Arg41 is the residue to know first on this target, a DUF721 domain-containing protein from Xanthomonadales bacteria. It sits in a helix, its positive charge within reach of both antibody chains. Around it lie Pro39 and Pro40, a helix with Glu64, Trp65 and Lys68, and the loop residues Arg61 and Thr62. The structures and the binding outcomes below are all computed; nothing here has been measured.

The binder is an antibody Fv. Residues are numbered sequentially along each chain as shown, and every VH or VL residue belongs to the binder.

Target: MARYPALGETLQDMPSLAALVAEARRIGDLDQRLRAVLPPRLAAQCRLANCRDGQLVFLARTPEWASKLRLSSRQLLDEAKLALAVEDLRLTVKVARPDANSPFA

Starting design, VH and VL: VH: EVQLVESGGGLVQPGGSLRLSCAASGFTISGFEIHWVRQAPGKGLEWVGWILASSGNTNYADSVKGRFTISADTSKNTAYLQMNSLRAEDTAVYYCARPAGLDPGSTELQDYLEYWGQGTLVTVSS VL: DIQMTQSPSSLSASVGDRVTITCRASQDIRSYLAWYQQKPGKAPKLLIYSASTLQSGVPSRFSGSGSGTDFTLTISSLQPEDFATYYCQQYYSDPFTFGQGTKVEIK

Structure prediction before any mutation:
């Protein structure tokens, strides 16, 4: 059977696909946990984008919701520190772009 | 000085339509939610819905979904409540209201309704 | 939806009386509760926000307490201008919901 070298390299990349799926699930579980500490009207307007390098990144639907979300930064960071068993985290809030790839579309 | 002035109330028959205006002054509505709250004669307060004027995002009470539409014209600094398929139970004084502005020192959500208009009466009667 | 239940529906009191109004939420709203005063023919006026924080310009005889589900508005010494209807309101979740109101009348 003729095999491309890229196919063998693709098989070696299967652990990286599993790692990507596991990371997506981890972020989704953390998102649900963290947004549960917010008032429901605020939780509906934001999503956790990622958590890397001591930085917790949330997306807000609009600049106004981003500003409101920043008021809850202590609540989010306190829960995230417990969930991740870390002492140092920073919150970054970004505004989602209004397109089809938006988590709010 | 923050002010909200409602207008457009009046008498309308069941099934009819009416458009209310909420003219804002002393602030720019594009930075705020604008809420509508109504009060039937002799009754309590009922929240109707809000619009975030900059984005056009809205939310409505179940009792008015599909019949009422909130909109805003930021160039006129005015929000609107379009009421369609009106029913007798929609008879009320309609207020527009604005939440508190962001306080940099606050650690909590500040969406309580700080400023209110004086209201406009809508009567739905045969 | 979060139901807000006020008690009493009405009360009669004399100038100088201590007045207490309660408000119960059907679920935990933390401290996302406001109190409003409304006089006949007028819009509601904000008195208290965050359950216990006095709005600027509101007399110190007004106070609020509570968190979670049980909240209280107190007027320590009722004045003639305090005869009005009082509403609690939660701003924790949409839809915003109000208590039924408490009418405070002169005895």
């Amino acid at each position: 059977m003729a095999r491309y070298p890229a196919l063998g390299e693709t098989l070696q990349d299967m652990p990286s696909l599993a790692a990507l799926v596991a990371e997506a699930r981890r972020i989704g579980d953390l998102d649900q946990r963290l947004r549960a500490v917010l008032p429901p009207r605020l939780a509906a307007q934001c999503r956790l984008a990622n958590c890397r390098d001591g930085q917790l990144v949330f997306l807000a639907r609009t600049p106004e919701w981003a500003s409101k979300l920043r008021l809850s930064s202590r609540q989010l960071l306190d829960e995230a520190k417990l969930a991740l068993a870390v002492e140092d985290l920073r919150l970054t809030v970004k505004v989602a772009r209004p397109d089809a790839n938006s988590p709010f579309a | 000085e923050v002010q909200l002035v409602e207008s457009g109330g009046g008498l309308v028959q069941p099934g009819g339509s009416l458009r209310l205006s909420c003219a804002a002054s002393g602030f720019t509505i594009s930075g705020f939610e604008i809420h509508w709250v109504r009060q039937a004669p002799g009754k309590g307060l009922e929240w109707v819905g809000w619009i975030l004027a900059s984005s056009g995002n809205t939310n409505y009470a179940d009792s008015v979904k599909g019949r009422f539409t909130i909109s805003a014209d930021t160039s006129k600094n005015t929000a609107y409540l379009q009421m369609n398929s009106l029913r007798a139970e929609d008879t009320a004084v309609y207020y527009c209201a604005r939440p508190a502005g962001l306080d940099p020192g606050s650690t909590e959500l500040q969406d309580y309704l700080e400023y209110w208009g004086q209201g406009t009466l809508v009567t739905v009667s045969s | 939806d979060i139901q807000m239940t006020q008690s009493p529906s009405s009360l009669s009191a004399s100038v100088g009386d201590r007045v207490t109004i309660t408000c119960r939420a059907s679920q935990d709203i933390r401290s996302y509760l406001a109190w409003y005063q409304q006089k006949p023919g007028k819009a509601p006026k904000l008195l208290i926000y965050s359950a216990s924080t006095l709005q600027s310009g509101v007399p110190s005889r007004f106070s609020g307490s509570g968190s979670g589900t049980d909240f209280t508005l107190t007027i320590s010494s009722l004045q003639p201008e305090d005869f009005a209807t009082y509403y609690c309101q939660q701003y924790y979740s949409d839809p915003f919901t109000f208590g039924q109101g408490t009418k405070v009348e002169i005895k």

In the starting model, VH Glu33 and Asp111 form salt bridges with Arg41 and Lys68, and VL Asp94 forms another with Arg41. VH Trp50 packs against Trp65, while VL Tyr32 and Tyr92 lie on the prolines. This design is the first parent; each mutant below is compared with the parent of its moment.

### Mutant 1: VH Leu102 to Pro, VL Tyr92 to Met

This double substitution, in CDR-H3 and CDR-L3, brings a predicted loss, and the parent stays. In the parent, Leu102 packs on Ser67 and Tyr92 covers Pro39 and Pro40. The mutant's complex is not placed with confidence, so neither new contact can be read. Both changes remove hydrophobic or aromatic surface, which may contribute, but the pair cannot be separated.

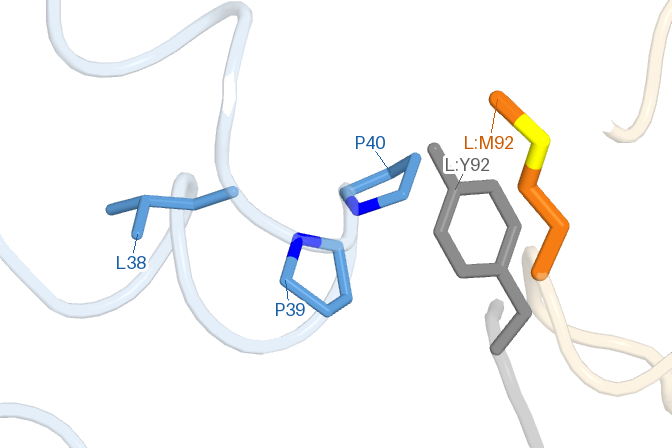
Close-up of VL Tyr92 to Met near target Leu38, Pro39 and Pro40, with the old side chain in gray, the new one in orange and the target in blue. Only one of the repeated predictions is pictured each time, with dashes for its possible hydrogen bonds; the discussion ignores those that don't recur across predictions.

### Mutant 2: VH Ser55 to Asp, VH Leu102 to Pro

Predicted affinity increases with this pair, which becomes the new parent. In CDR-H2, Ser55 only grazes Thr62, whereas Asp55 packs against it. In CDR-H3, Pro102 gives up the contact with Ser67 and finds no steady replacement. The backbone of Thr107 gains an H-bond to Gln75. An acidic side chain plausibly suits the neighborhood of basic Arg61, but the two substitutions arrive together and share the credit.

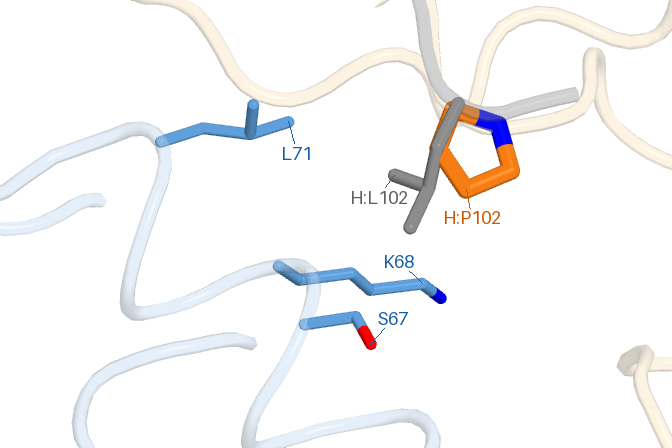
Close-up of VH Leu102 to Pro near target Ser67, Lys68 and Leu71.

### Mutant 3: VH Asp55 to Asn

The substitution at CDR-H2 position 55 carries a large predicted loss, so the parent keeps Asp55. There, Asp55 packs on Thr62; with Asn the model settles on no reliable arrangement. Asn is nearly the same size as Asp but lacks its negative charge. That points to charge as the likely reason, although no salt bridge from Asp55 is seen.

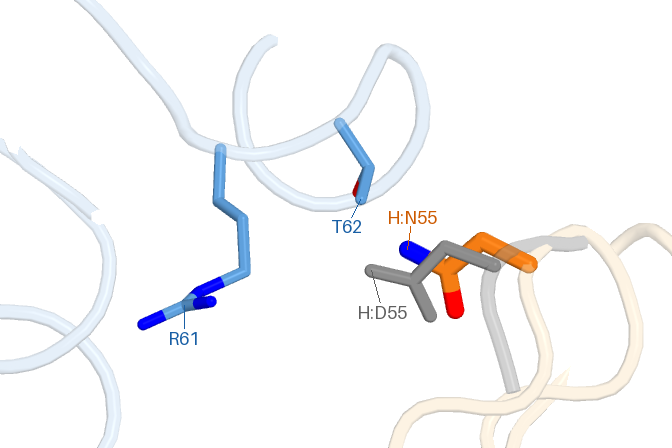
Close-up of VH Asp55 to Asn near target Arg61 and Thr62.

### Mutant 4: VH Ser54 to Ala, VH Thr107 to Leu

For this pair in CDR-H2 and CDR-H3, predicted affinity decreases sharply, and the parent is unchanged. Ser54 makes an H-bond to Glu64 in the parent, and the backbone of Thr107 makes one to Gln75. The mutant yields no trustworthy pose. Ala cannot replace the hydroxyl of Ser54, a likely cost, but the effect of Leu107 is not isolated.

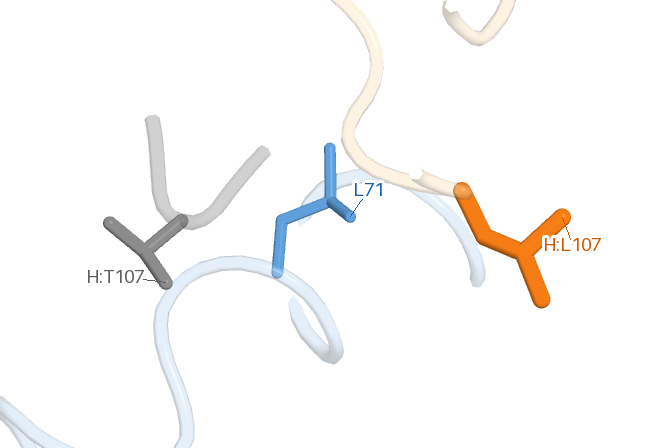
Close-up of VH Thr107 to Leu near target Leu71, with the variant laid onto the parent's pose.

### Mutant 5: VH Leu52 to Arg, VH Glu108 to Tyr

A large predicted loss follows these two substitutions, and the parent stands. Leu52, in CDR-H2, packs on Thr62 and Glu64; Glu108, in CDR-H3, makes only slight contact with Leu71. Neither replacement can be placed confidently. Arg is longer and charged where the parent has a compact hydrophobic side chain, which may disturb the packing, though Tyr108 could be equally to blame.

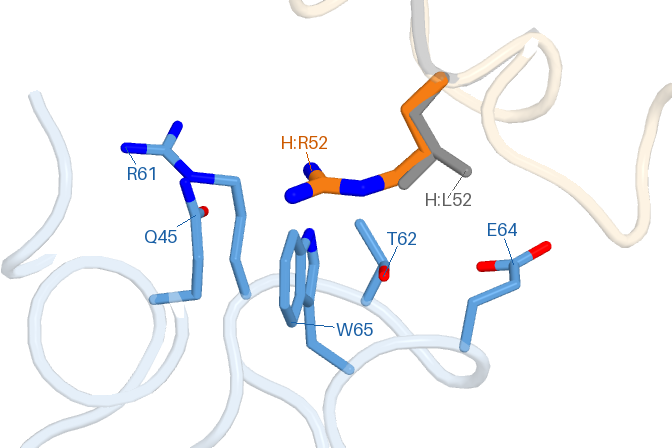
Close-up of VH Leu52 to Arg near target Gln45, Arg61, Thr62, Glu64 and Trp65, with the variant laid onto the parent's pose.

### Mutant 6: VH Gly31 to Thr

Thr at CDR-H1 position 31 gives a predicted loss, and Gly31 remains in the parent. Both residues sit at the margin, brushing Glu64 and little else, so the contacts do not explain the result. One possibility is that Thr, with a side chain where Gly has none, crowds the loop or limits its flexibility.

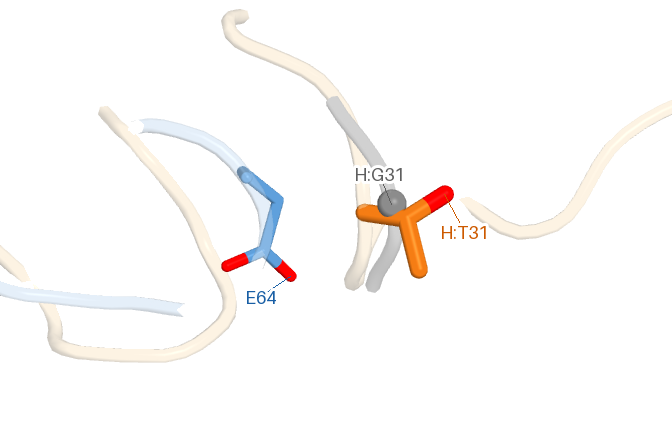
Close-up of VH Gly31 to Thr near target Glu64.

### Mutant 7: VL Tyr32 to Leu

This CDR-L1 substitution is a predicted gain, and Leu32 joins the parent. Tyr32 packs on Pro39, and so does Leu32, so the list of contacts alone does not account for the improvement. Leu is smaller and wholly nonpolar, perhaps an easier match for the hydrophobic proline.

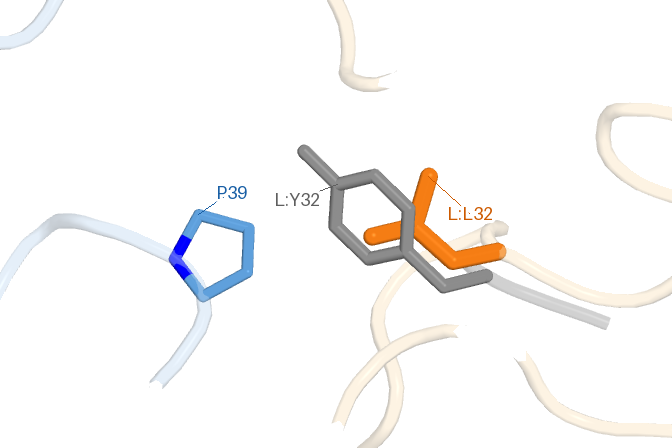
Close-up of VL Tyr32 to Leu near target Pro39.

### Mutant 8: VH Trp50 to Glu, VL Arg30 to Val

Predicted affinity decreases greatly here, and the parent holds. Trp50, in CDR-H2, packs against Trp65; the side chain of Arg30, in CDR-L1, makes an H-bond to the backbone of Val37. The mutant has no dependable pose. Glu cannot supply the aromatic surface of Trp, and Val cannot make Arg's H-bond. Either loss could matter, and the test does not divide them.

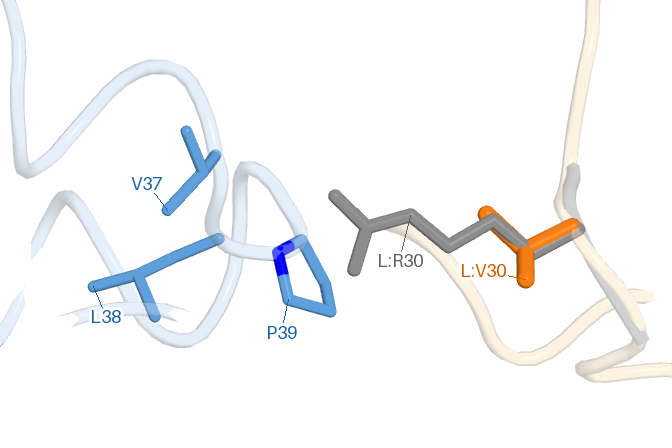
Close-up of VL Arg30 to Val near target Val37, Leu38 and Pro39, with the variant laid onto the parent's pose.

### Mutant 9: VL Tyr92 to Met

Tested alone in CDR-L3, Met92 leaves predicted affinity about the same, and the parent retains Tyr92. Both side chains pack on Pro39 and Pro40, and Met92 adds a backbone-to-backbone H-bond with Arg41. Met is flexible and hydrophobic, so it can plausibly cover the prolines as well as Tyr does; the extra H-bond brings no clear predicted benefit.

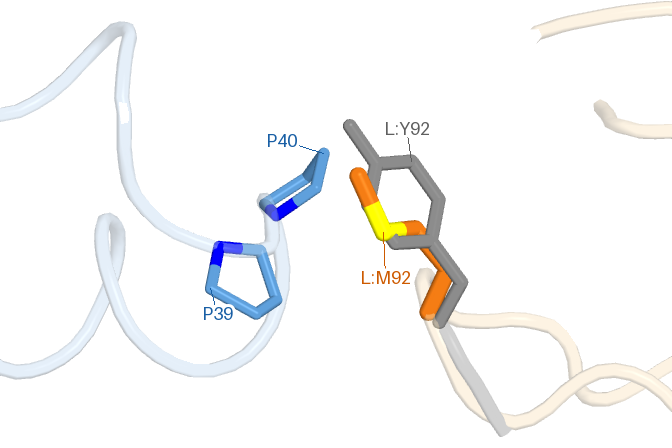
Close-up of VL Tyr92 to Met near target Pro39 and Pro40.

### Mutant 10: VH Asp111 to Glu, VL Arg30 to Gly

The predicted loss is large for this pair, and the parent carries on. Asp111, in CDR-H3, packs on Arg41 and forms salt bridges with Arg41 and Lys68, while VL Arg30 reaches the backbone of Val37. No confident arrangement survives. Glu keeps the charge but is longer, and Gly removes the Arg side chain entirely; which change weighs more is unresolved.

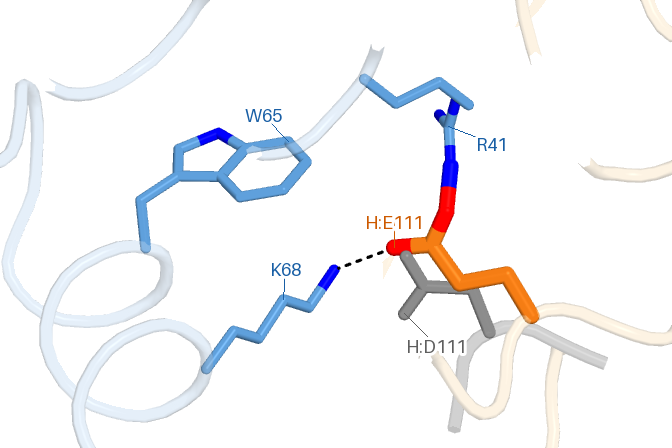
Close-up of VH Asp111 to Glu near target Arg41, Trp65 and Lys68.

### Mutant 11: VL Leu32 to Tyr, VL Ser93 to Thr

With Tyr restored at position 32 and Thr placed at position 93, predicted affinity falls far below the parent, which keeps Leu32 and Ser93. The contacts look unchanged: position 32 still packs on Pro39, and position 93 on Pro40. They therefore do not explain the drop. Both new side chains are bulkier, which may strain a close fit, but their shares are unknown.

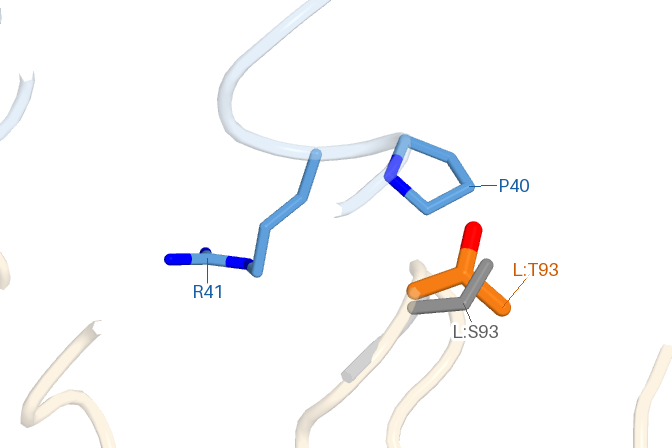
Close-up of VL Ser93 to Thr near target Pro40 and Arg41.

### Mutant 12: VH Glu108 to Leu

This single CDR-H3 substitution produces a large predicted loss, leaving the parent in place. In the current parent, Glu108 makes an H-bond to Gln75. Leu108 cannot, and its complex is not confidently modelled. Losing a polar partner for Gln75 is the likeliest reading.

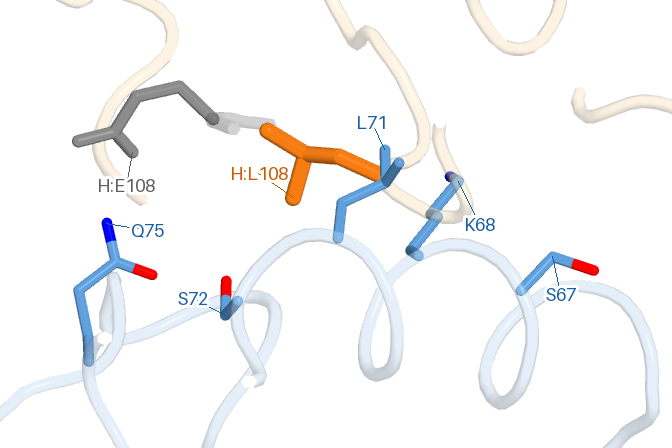
Close-up of VH Glu108 to Leu near target Ser67, Lys68, Leu71, Ser72 and Gln75, with the variant laid onto the parent's pose.

### Mutant 13: VL Tyr92 to Arg

Arg at CDR-L3 position 92 sharply lowers predicted affinity, so Tyr92 stays in the parent. Tyr92 packs on Pro39 and Pro40, and the mutant offers no reliable pose to replace that contact. A positive charge probably fits poorly beside hydrophobic prolines and close to Arg41.

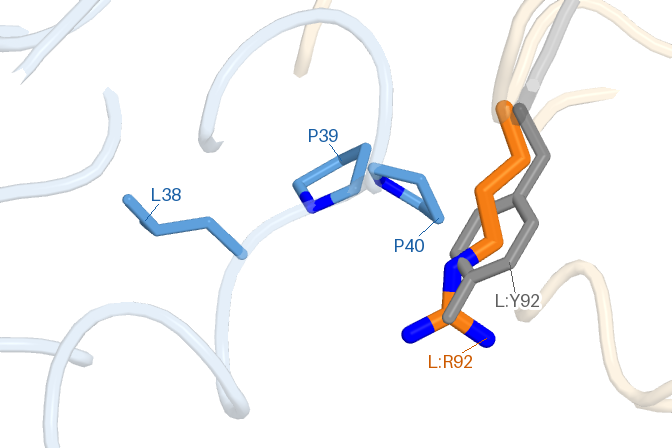
Close-up of VL Tyr92 to Arg near target Leu38, Pro39 and Pro40, with the variant laid onto the parent's pose.

### Mutant 14: VH Thr107 to Val, VH Leu109 to Phe

These two CDR-H3 substitutions bring a large predicted loss, and the parent persists. Yet position 107 still lightly touches Leu71 and Gln75, and Phe109 keeps Leu109's packing on Pro39, Arg41 and Lys68 while adding Leu42. The contacts leave the drop unexplained. Phe's extra bulk may be a poor fit, but Val107 is not ruled out as the cause.

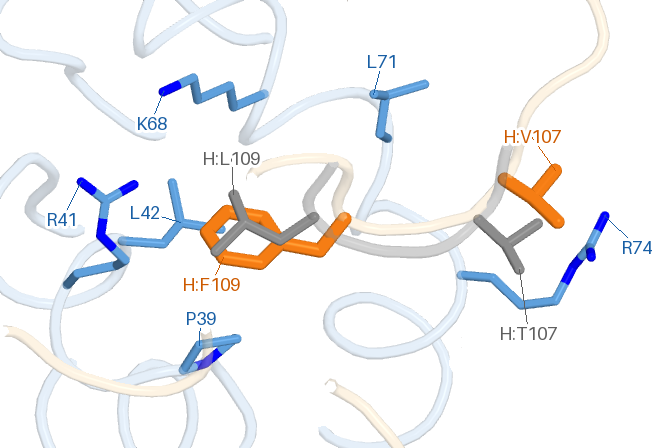
Close-up of VH Leu109 to Phe and Thr107 to Val near target Pro39, Arg41, Leu42, Lys68, Leu71 and Arg74.

### Mutant 15: VH Leu52 to Met, VL Tyr92 to Trp

The pair yields a predicted gain and becomes the new parent. In CDR-H2, Leu52 packs on Thr62 and Glu64; Met52 keeps Glu64, leaves Thr62 and picks up Trp65. In CDR-L3, Trp92 holds Pro39 and Pro40 and extends to Leu38. VH Glu33 also comes to pack on Trp65. More hydrophobic and aromatic surface is a reasonable explanation, with the credit shared between the two.

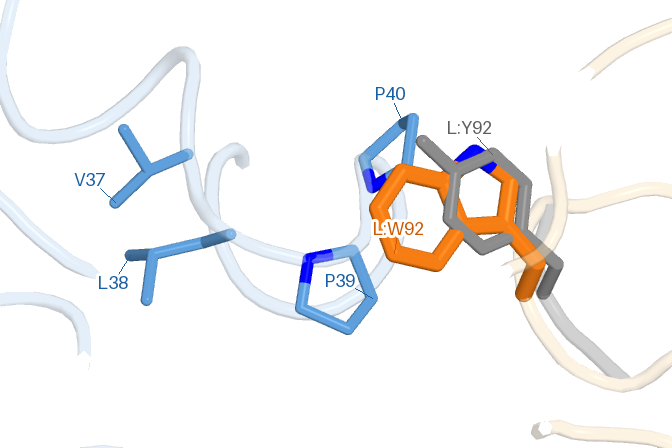
Close-up of VL Tyr92 to Trp near target Val37, Leu38, Pro39 and Pro40.

### Mutant 16: VH Ser106 to Leu, VL Tyr91 to Gly

Predicted affinity decreases by a wide margin, and the parent is retained. Ser106, in CDR-H3, lies lightly against Leu71, and Tyr91, in CDR-L3, lightly against Arg41. The mutant's pose is not reliable. Contacts this small do not explain so large a drop. Gly does strip away a whole aromatic side chain, which may unsettle the loop, but Leu106 may contribute too.

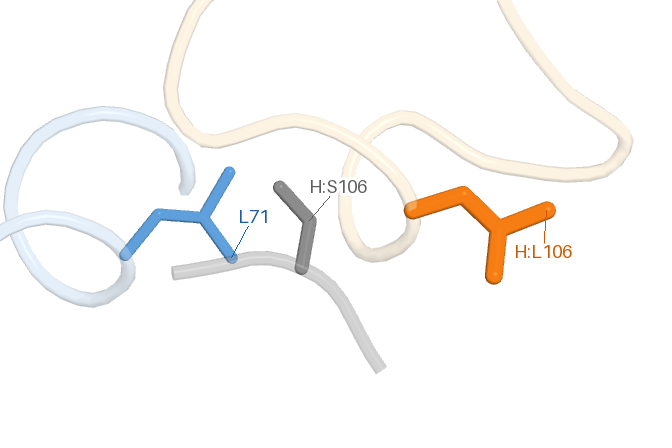
Close-up of VH Ser106 to Leu near target Leu71.

### Mutant 17: VH Asn57 to Pro

Pro at CDR-H2 position 57 causes a large predicted loss, and the parent keeps Asn57. Asn57 packs on Arg61; Pro57 does the same and also reaches Thr62. Elsewhere, the H-bond from the backbone of Thr107 to Gln75 disappears. Pro is rigid and lacks Asn's polar side chain, either of which may hurt, since the local packing is not lost.

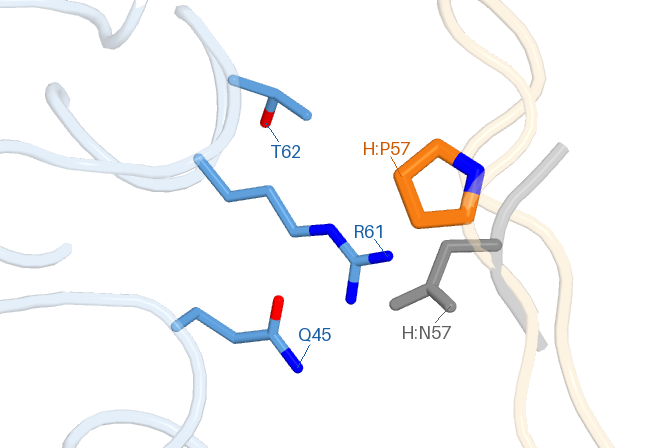
Close-up of VH Asn57 to Pro near target Gln45, Arg61 and Thr62.

### The final design

The best design is the parent left standing, mutant 15. It differs from the start by VH Leu52 to Met, Ser55 to Asp and Leu102 to Pro, and by VL Tyr32 to Leu and Tyr92 to Trp. Its predicted affinity is far better than the start's, and its interface is modelled with confidence.

Final design, VH and VL: VH: EVQLVESGGGLVQPGGSLRLSCAASGFTISGFEIHWVRQAPGKGLEWVGWIMASDGNTNYADSVKGRFTISADTSKNTAYLQMNSLRAEDTAVYYCARPAGPDPGSTELQDYLEYWGQGTLVTVSS VL: DIQMTQSPSSLSASVGDRVTITCRASQDIRSLLAWYQQKPGKAPKLLIYSASTLQSGVPSRFSGSGSGTDFTLTISSLQPEDFATYYCQQYWSDPFTFGQGTKVEIK

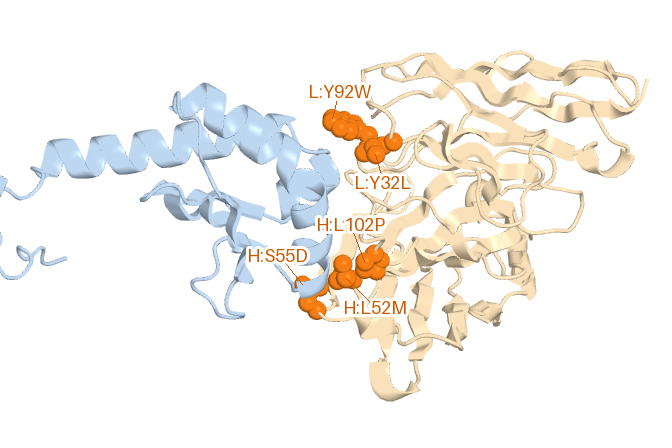
The whole final complex, with the target in pale blue, the binder in pale orange and the side chains that differ from the start as orange spheres.

### What this target wants from a binder

Around Arg41 and Lys68, the predictions favor acidic side chains. VH Glu33 and Asp111 and VL Asp94 fill that role in the final model. Glu33 and Asp94 are never varied, and Asp111 changes only alongside VL Arg30, so their individual weight is inferred from contacts.

Over Pro39 and Pro40, the predictions favor uncharged, hydrophobic or aromatic surface. At VL position 92, Tyr and Met perform about alike when compared directly, Arg does far worse, and Trp appears in a winning pair. At VL position 32, Leu is predicted to beat Tyr. VL Ser93 is best left alone, though Thr is tried there only in company.

Near Trp65 and Glu64, VH Trp50 offers an aromatic face, Met52 a flexible hydrophobic one and Ser54 an H-bond to Glu64. All three readings rest on paired substitutions. Gly31 is favored over Thr on its own evidence.

By Arg61 and Thr62, keep VH Asp55, whose negative charge appears to matter, and Asn57, where Pro fares far worse. Toward Gln75, keep the polar Glu108. Thr107 and Leu109 also look worth preserving, with less certainty. VH Pro102 is compatible with the best design, but its own effect is unknown.

The predictions advise against a positive charge over the prolines, against losing the acidic or polar character of VH positions 55 and 108, and against assuming that a kept contact means kept affinity: several mutants hold their packing and still fall far behind.